# Side-chain fit in a minibinder against an anti-sigma factor antagonist

The target, an anti-sigma factor antagonist from Chloroflexota, has the sequence: MEVEVVNFKRSSIVNVKGRIDSSTSPELLRKFNTLIDDGTYRIVFNMNEVTFISSAGLRVLITTQKKCKRHNRGELVLSSVPENILAALDLAGFLPLFKIYTTDIEAVGNF

The starting design is a 73-residue minibinder: SKRERLHKQLMELIKRKGLGPLFGLFKKQNRLAEADEEGDEEDAEILMEELLDAVLEHFDDVLDAIQEVLAQN

The predicted pose of the binder on its target:
């Protein structure tokens, strides 16, 4: 799993390549926690190159969303979500938890 | 549709397994969708916080049920 963070003044983009599973989810959670601890609550999670996400990965997304929305500070949004992952989110009933955009530019523009 | 069929299978599984609290989760999802359509931002914010808390509380049960439904399809 490769994680790239691009920081802007009031938001950040987190790009992940590869698999998000129980062995890699702690690193992803730490990246999100670092952003939130540093005062970034508007986060785009770009999933264009994510090949797989496990239940551990989904828990990271839900946990991070709760932290971002705390005190109405911001939100975690998703971009470029692969169709198989979108279907899993839909079936799980997690779609209402996240705004989903086709591109990073669209996601950042709607904060 | 495939989404509606899978959702129906999920509801039936929840009923069979005695996972009644998960019905509350899906009811909250529907209420959130209604608040969003009506433009009620205050209700949507409250429902979102409740939904996030409930999902985290029942996370393993939700994911186990979904994995079982997907394995059948």
């Amino acid at each position: 799993m490769e994680v790239e963070v691009v920081n802007f003044k009031r938001s950040s983009i987190v790009n992940v390549k590869g698999r998000i599973d129980s062995s890699t989810s702690p690193e992803l959670l730490r990246k999100f926690n670092t952003l939130i601890d540093d005062g970034t609550y508007r986060i785009v999670f770009n999933m264009n190159e994510v090949t797989f996400i496990s239940s551990a990965g989904l828990r990271v997304l839900i946990t991070t969303q709760k932290k971002c929305k705390r005190h109405n500070r911001g939100e975690l949004v998703l971009s470029s979500v692969p169709e198989n992952i979108l279907a899993a989110l839909d079936l799980a009933g997690f779609l209402p938890l996240f705004k989903i955009y086709t591109t990073d530019i669209e996601a950042v523009g709607n904060f | 549709s495939k989404r509606e069929r899978l959702h129906k299978q999920l509801m039936e599984l929840i009923k069979r397994k005695g996972l009644g609290p998960l019905f509350g989760l899906f009811k909250k999802q529907n209420r959130l969708a209604e608040a969003d359509e009506e433009g009620d931002e205050e209700d949507a914010e409250i429902l979102m916080e409740e939904l996030l808390d409930a999902v985290l509380e029942h996370f393993d049960d939700v994911l186990d049920a979904i994995q079982e439904v997907l394995a059948q399809n």

The site is largely helical. The target presents a hydrophobic surface made of Leu58, Ile62, Leu91, Ala92, Phe94, Pro96 and Leu97, bordered by the charged Arg59, Lys66, Lys69 and Asp90. The binder lays its third helix along this surface, while its first helix reaches target Asp90 and Leu91, and its second meets target Gly93 and Pro96.

Structures and outcomes alike come from computational prediction, with nothing measured in a laboratory. Each round makes one substitution in the best design so far.

## The third helix and the charged border

The first round evaluates L56R, and this binder is predicted to bind more weakly than the starting design. Leu56, in the binder's third helix, rests against target Ile62. With arginine the complex cannot be placed reliably, though a charged group plausibly suits that nonpolar neighbour poorly. Leucine stays.

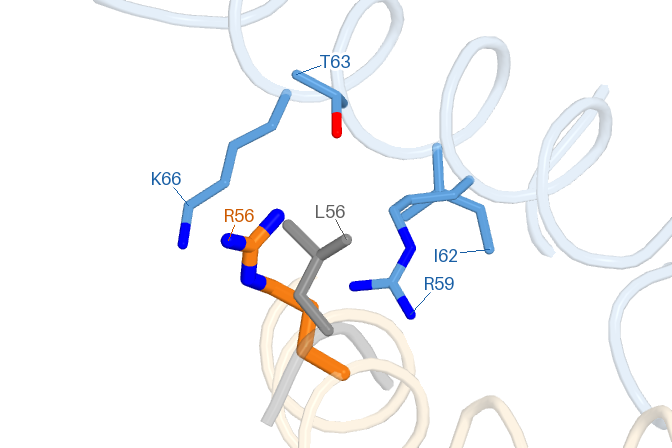
The L56R substitution, with the old side chain in gray, the new one in orange, and target Arg59, Ile62, Thr63 and Lys66 in blue. These views use one predicted model apiece and draw its polar contacts as dashes; the text follows the consensus of the predictions, so the two can differ.

Given L70R, the model expects diminished binding. Binder Leu70, near the end of the third helix, covers target Leu91. The variant has no dependable modelled arrangement, so the loss of a leucine pairing is only a likely explanation. The substitution is dropped.

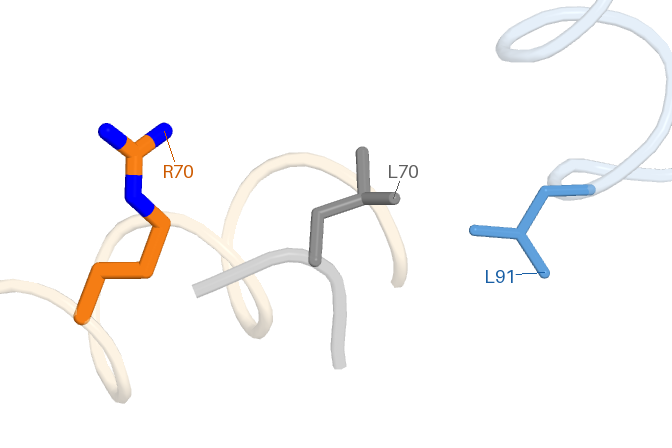
L70R beside target Leu91, with the variant laid onto the earlier design's pose.

L52F, compared with the best design so far, is predicted to reduce affinity. Binder Leu52 lies among target Gln65, Lys66 and Leu97. A rigid ring may fit there less easily, although the variant's placement is too uncertain to show this. Leu52 remains.

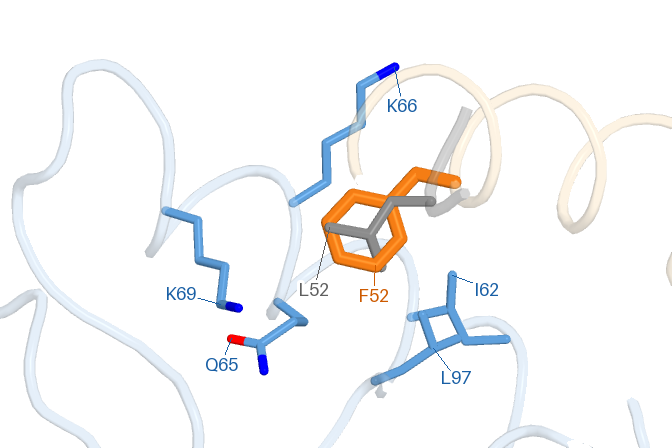
L52F among target Ile62, Gln65, Lys66, Lys69 and Leu97.

R3K can be regarded as neutral for predicted binding. Arg3, in the binder's first helix, lies against target Asp90 and forms a salt bridge with it. Lysine keeps the bridge without the packing, suggesting that either positive side chain serves. Arginine is retained.

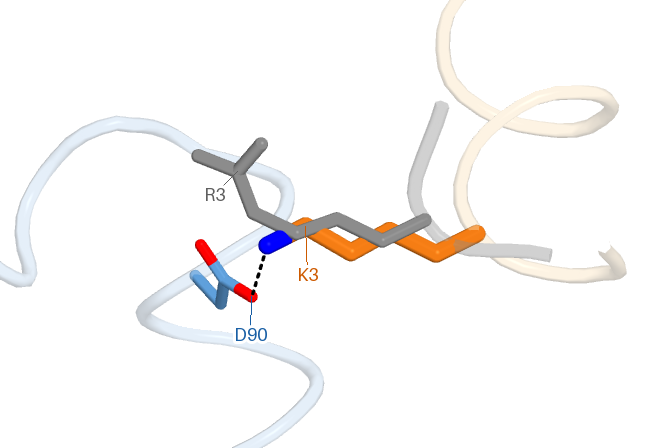
R3K opposite target Asp90.

For F59W, the computed effect on binding is unfavorable. Binder Phe59 occupies the middle of the interface, touching target Ser55, Leu58, Arg59, Ile62 and Phe94. Tryptophan's double ring may be too large for this space, but the variant yields no trustworthy geometry to confirm it and is set aside.

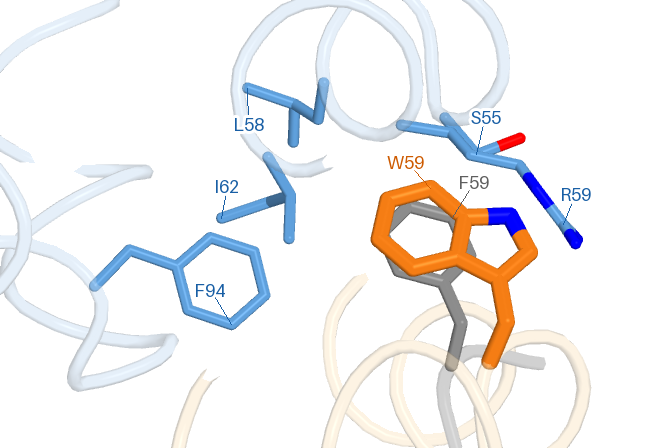
F59W amid target Ser55, Leu58, Arg59, Ile62 and Phe94.

Carrying M48F, the binder is expected to bind worse than the best design so far. Met48, early in its third helix, contacts target Lys69 and Leu97. How the variant docks is unclear; perhaps a flexible chain follows this surface better than a flat ring. The starting design still stands.

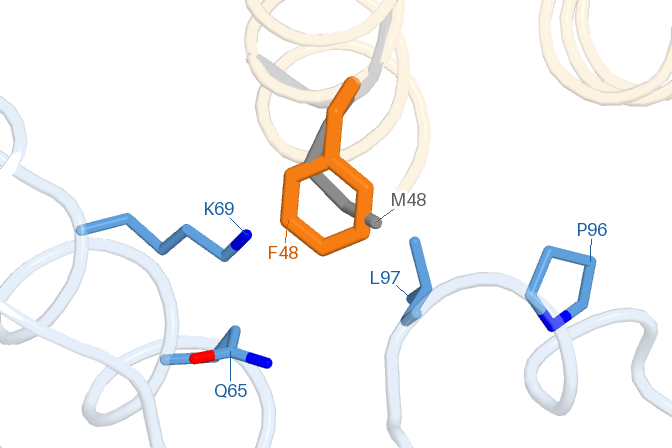
M48F near target Gln65, Lys69, Pro96 and Leu97.

## The surface around target Leu58 and Phe94

The next round evaluates L63M, and this binder is predicted to bind far more strongly than the best design so far. Binder Leu63 touches target Ser55 and Phe94; methionine keeps both and also reaches Leu58. Its longer, unbranched chain probably fills hydrophobic space that leucine leaves open. Met63 is carried forward.

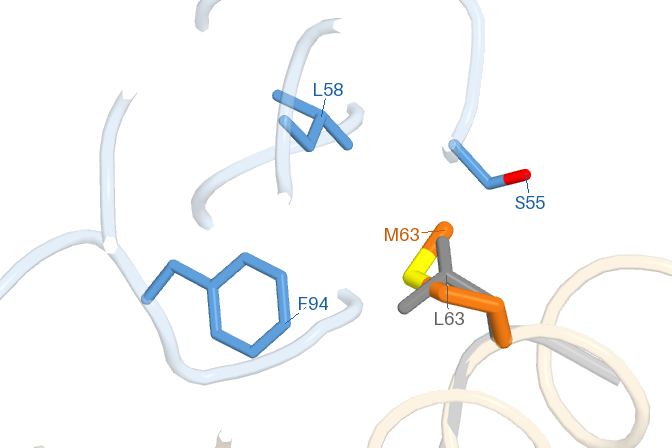
L63M with target Ser55, Leu58 and Phe94.

Given F59M, the model expects essentially unaltered binding. Methionine keeps the contacts with target Ser55, Leu58, Arg59 and Phe94 but loses Ile62. Elsewhere, binder Leu52 picks up target Ile62, binder Leu10 meets target Leu91, and binder Leu56 gains a backbone hydrogen bond to target Arg59. These adjustments may offset the missing ring. Phe59 stays.

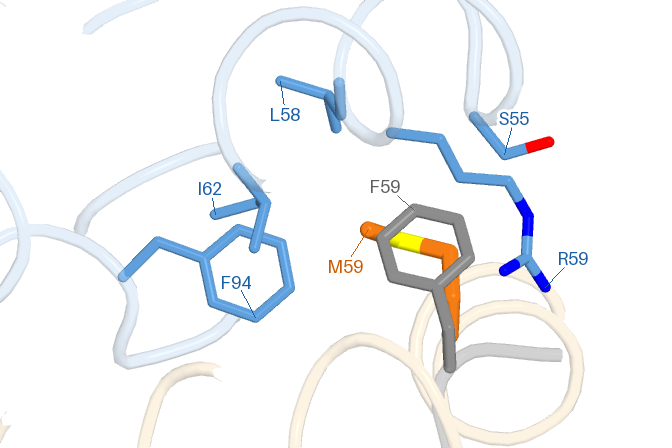
F59M surrounded by target Ser55, Leu58, Arg59, Ile62 and Phe94.

## The target stretch from Asp90 to Leu97

F26V, compared with the best design so far, is predicted to preserve affinity. Phe26, in the binder's second helix, only grazes target Ala92, and valine makes no consistent contact, so there seems little to lose. Phenylalanine remains.

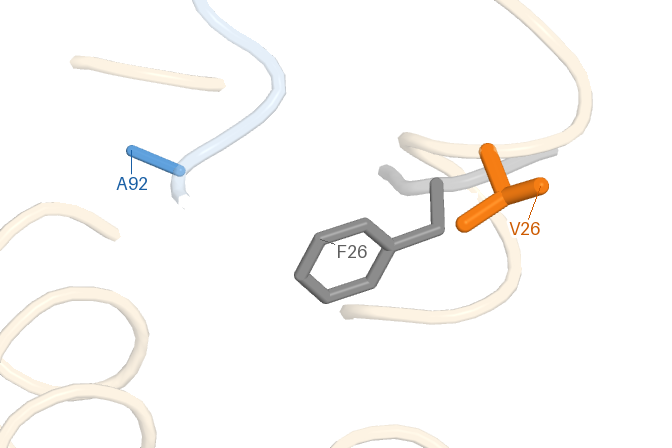
F26V near target Ala92.

D36Q can be regarded as a predicted upgrade to binding. Asp36, also in the binder's second helix, scarcely reaches target Pro96, whereas glutamine lies against that proline and hydrogen bonds to its backbone. Glutamine is one carbon longer and, unlike charged aspartate, can donate a hydrogen bond to a carbonyl, which probably explains the gain. Gln36 joins Met63 in the design.

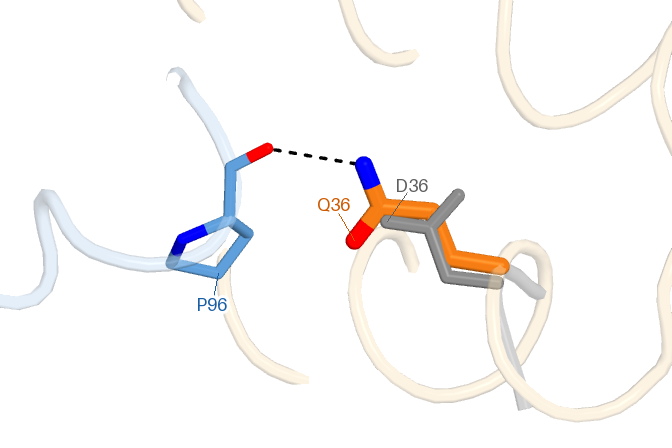
D36Q beside target Pro96.

For L6M, the computed effect on binding is negligible. By this stage Leu6, in the binder's first helix, only brushes target Leu91. Methionine makes fuller contact, but with no evident benefit, and it is not adopted.

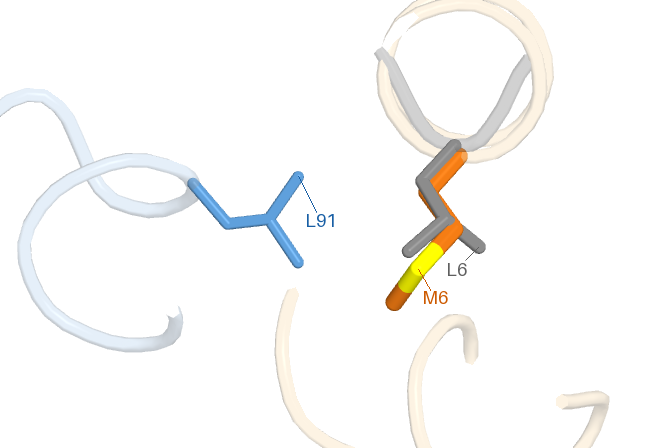
L6M next to target Leu91.

Carrying L51V, the binder is expected to bind better than the best design so far. Both side chains at this third-helix position touch target Leu97, so the contacts do not explain the gain. The smaller valine might let the helix settle more comfortably. Val51 is kept.

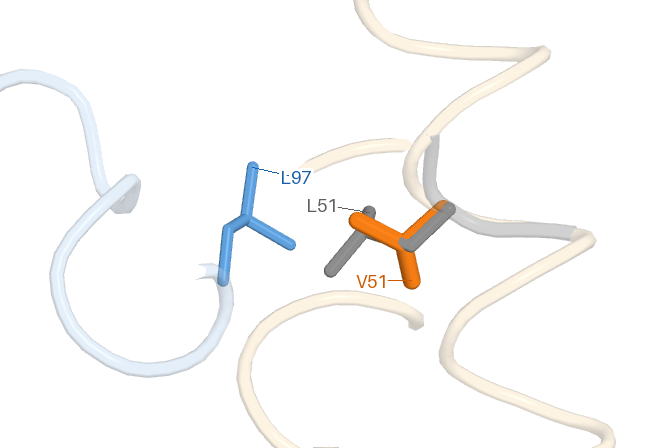
L51V alongside target Leu97.

The following round evaluates H7F, and this binder is predicted to bind about as strongly as the best design so far. His7, in its first helix, rests on target Leu91, which phenylalanine only skims. The added hydrophobicity apparently goes unused, and histidine stays.

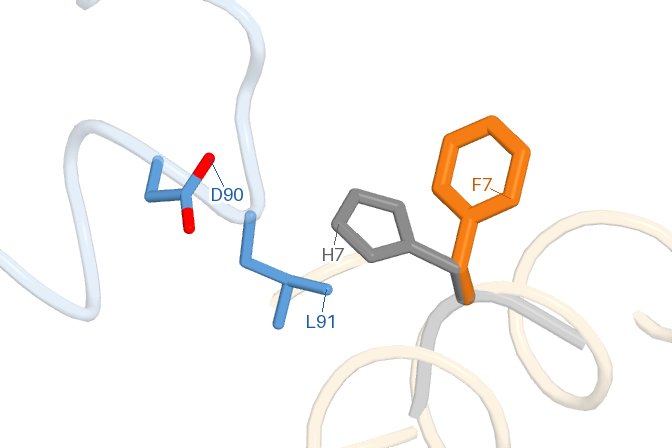
H7F with target Asp90 and Leu91.

## The hydrophobic face from target Ile62 to Leu91

Given V55L, the model expects diminished binding. Val55, in the binder's third helix, sits against target Ile62 and Phe94. Leucine keeps both partners, and binder Leu56 even gains target Thr63, so lost contacts cannot account for the result. A larger side chain may disturb a close fit. Valine remains.

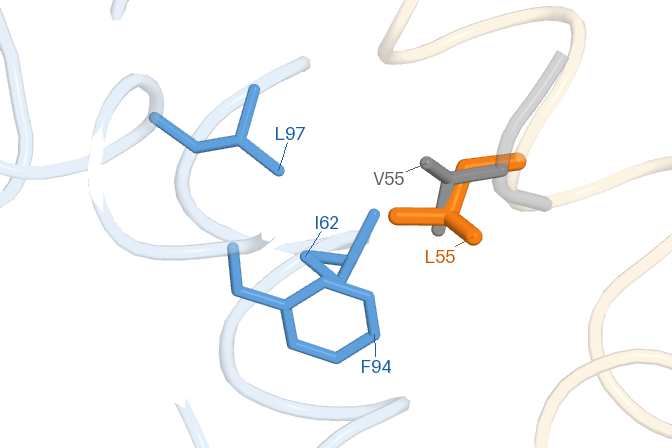
V55L among target Ile62, Phe94 and Leu97.

L10I, compared with the best design so far, is predicted to leave affinity about the same. Isoleucine turns binder Leu10's glancing contact with target Leu91 into a fuller one. As at position 6, closer packing from the first helix seems to add little, and leucine is retained.

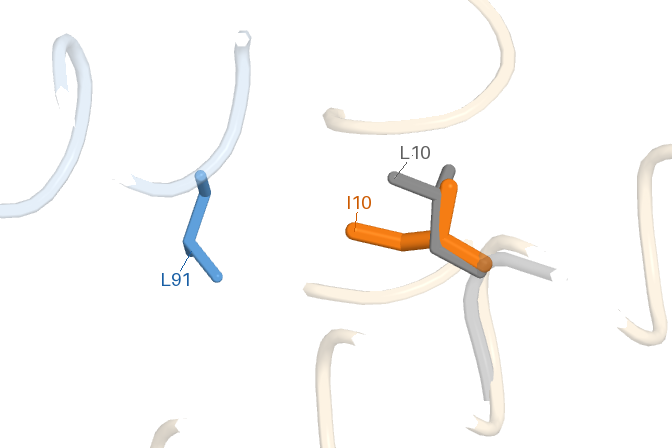
L10I beside target Leu91.

I66V amounts to an upgrade in modelled binding. Valine preserves binder Ile66's contacts with target Leu91 and Ala92, while its neighbours gain new ones: binder Val62 with target Ala92, binder Val69 with target Leu91, and binder Leu70 with target Ala88. Removing one carbon plausibly lets this end of the third helix approach more closely. Val66 is carried forward.

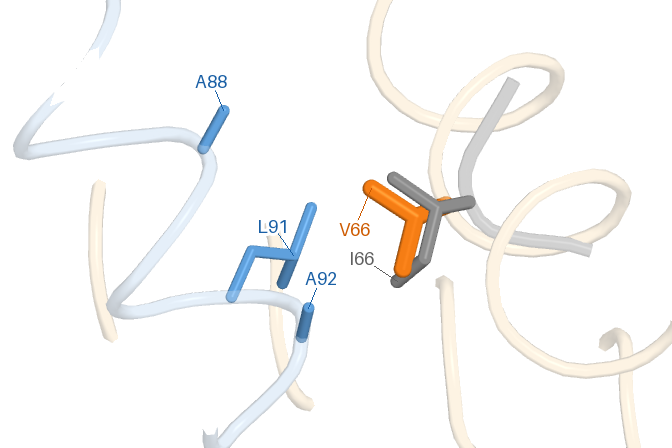
I66V with target Ala88, Leu91 and Ala92.

For V55M, the computed effect on binding is unfavorable. Methionine still touches target Ile62 and Phe94, and binder Leu52 gains target Ile62. However, binder Gln29 loses its hydrogen bond to the backbone of target Ala92, and binder Val62 loses target Ala92 and Phe94. Together with V55L, this suggests that extra length here unsettles the surrounding interface. Val55 stays.

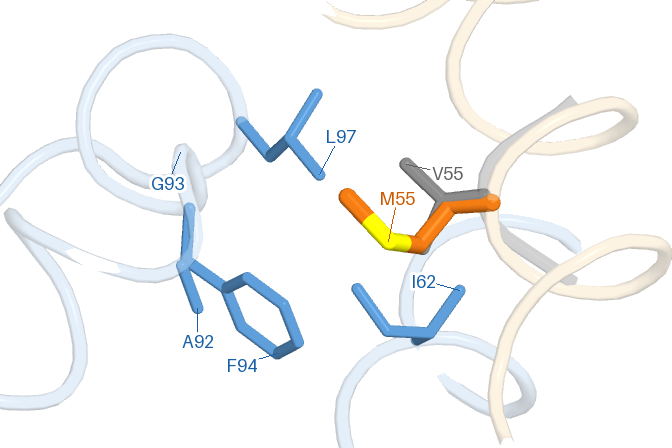
V55M amid target Ile62, Ala92, Gly93, Phe94 and Leu97.

Carrying F59Y, the binder is expected to bind much like the best design so far. Tyrosine keeps the ring's current contacts with target Ser55, Leu58, Arg59 and Phe94 and adds hydrogen bonds to the backbone of Ser55 and Arg59, while binder Val62 loses target Ala92. That loss, or the cost of removing water from the hydroxyl, may cancel the benefit. Phenylalanine is retained.

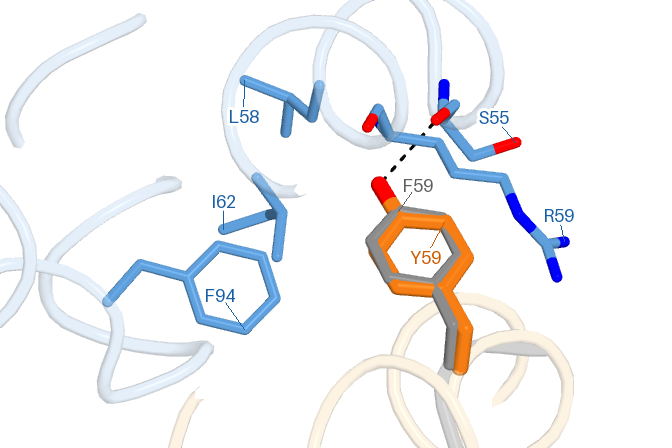
F59Y with target Ser55, Leu58, Arg59, Ile62 and Phe94.

## The interface as a whole

The best design overall combines D36Q, L51V, L63M and I66V. Its interface is modelled with confidence, and it is predicted to bind far better than the start.

Its sequence is: SKRERLHKQLMELIKRKGLGPLFGLFKKQNRLAEAQEEGDEEDAEILMEEVLDAVLEHFDDVMDAVQEVLAQN

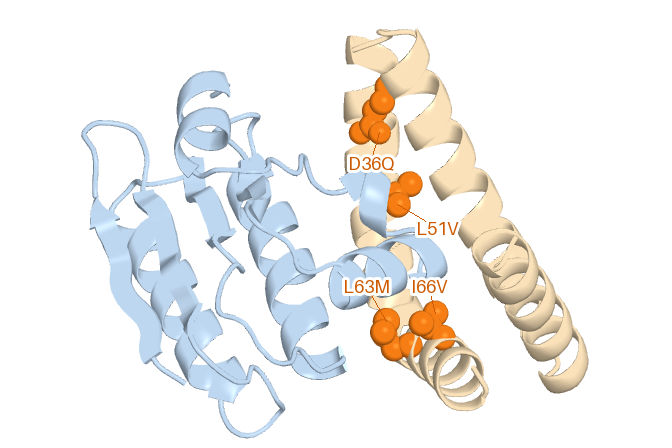
The final complex, with the target in pale blue, the binder in pale orange, and side chains that differ from the start as orange spheres.

The predictions favor a hydrophobic third helix whose side chains are sized to their positions. Methionine at binder position 63, reaching target Leu58, gives the largest predicted gain. Compact valines are preferred at 51, against target Leu97; at 55, against Ile62 and Phe94; and at 66, against Leu91 and Ala92. Binder position 59 accepts phenylalanine, methionine or tyrosine, and Met48, Leu52, Leu56 and Leu70 each fare better than the one alternative tried.

Around this core, the predictions favor glutamine at binder position 36, which, like Gln29, hydrogen bonds to the target backbone. Binder Arg3, Asp53 and Asp60 pair with target Asp90, Lys66 and Arg59 respectively; lysine serves about as well at 3, and the other two pairs are untested. The hydrophobic substitutions tried at binder positions 6, 7, 10 and 26 make little difference. The changes to avoid, according to the predictions, are arginine at 56 or 70, phenylalanine at 48 or 52, tryptophan at 59, and longer side chains at 55.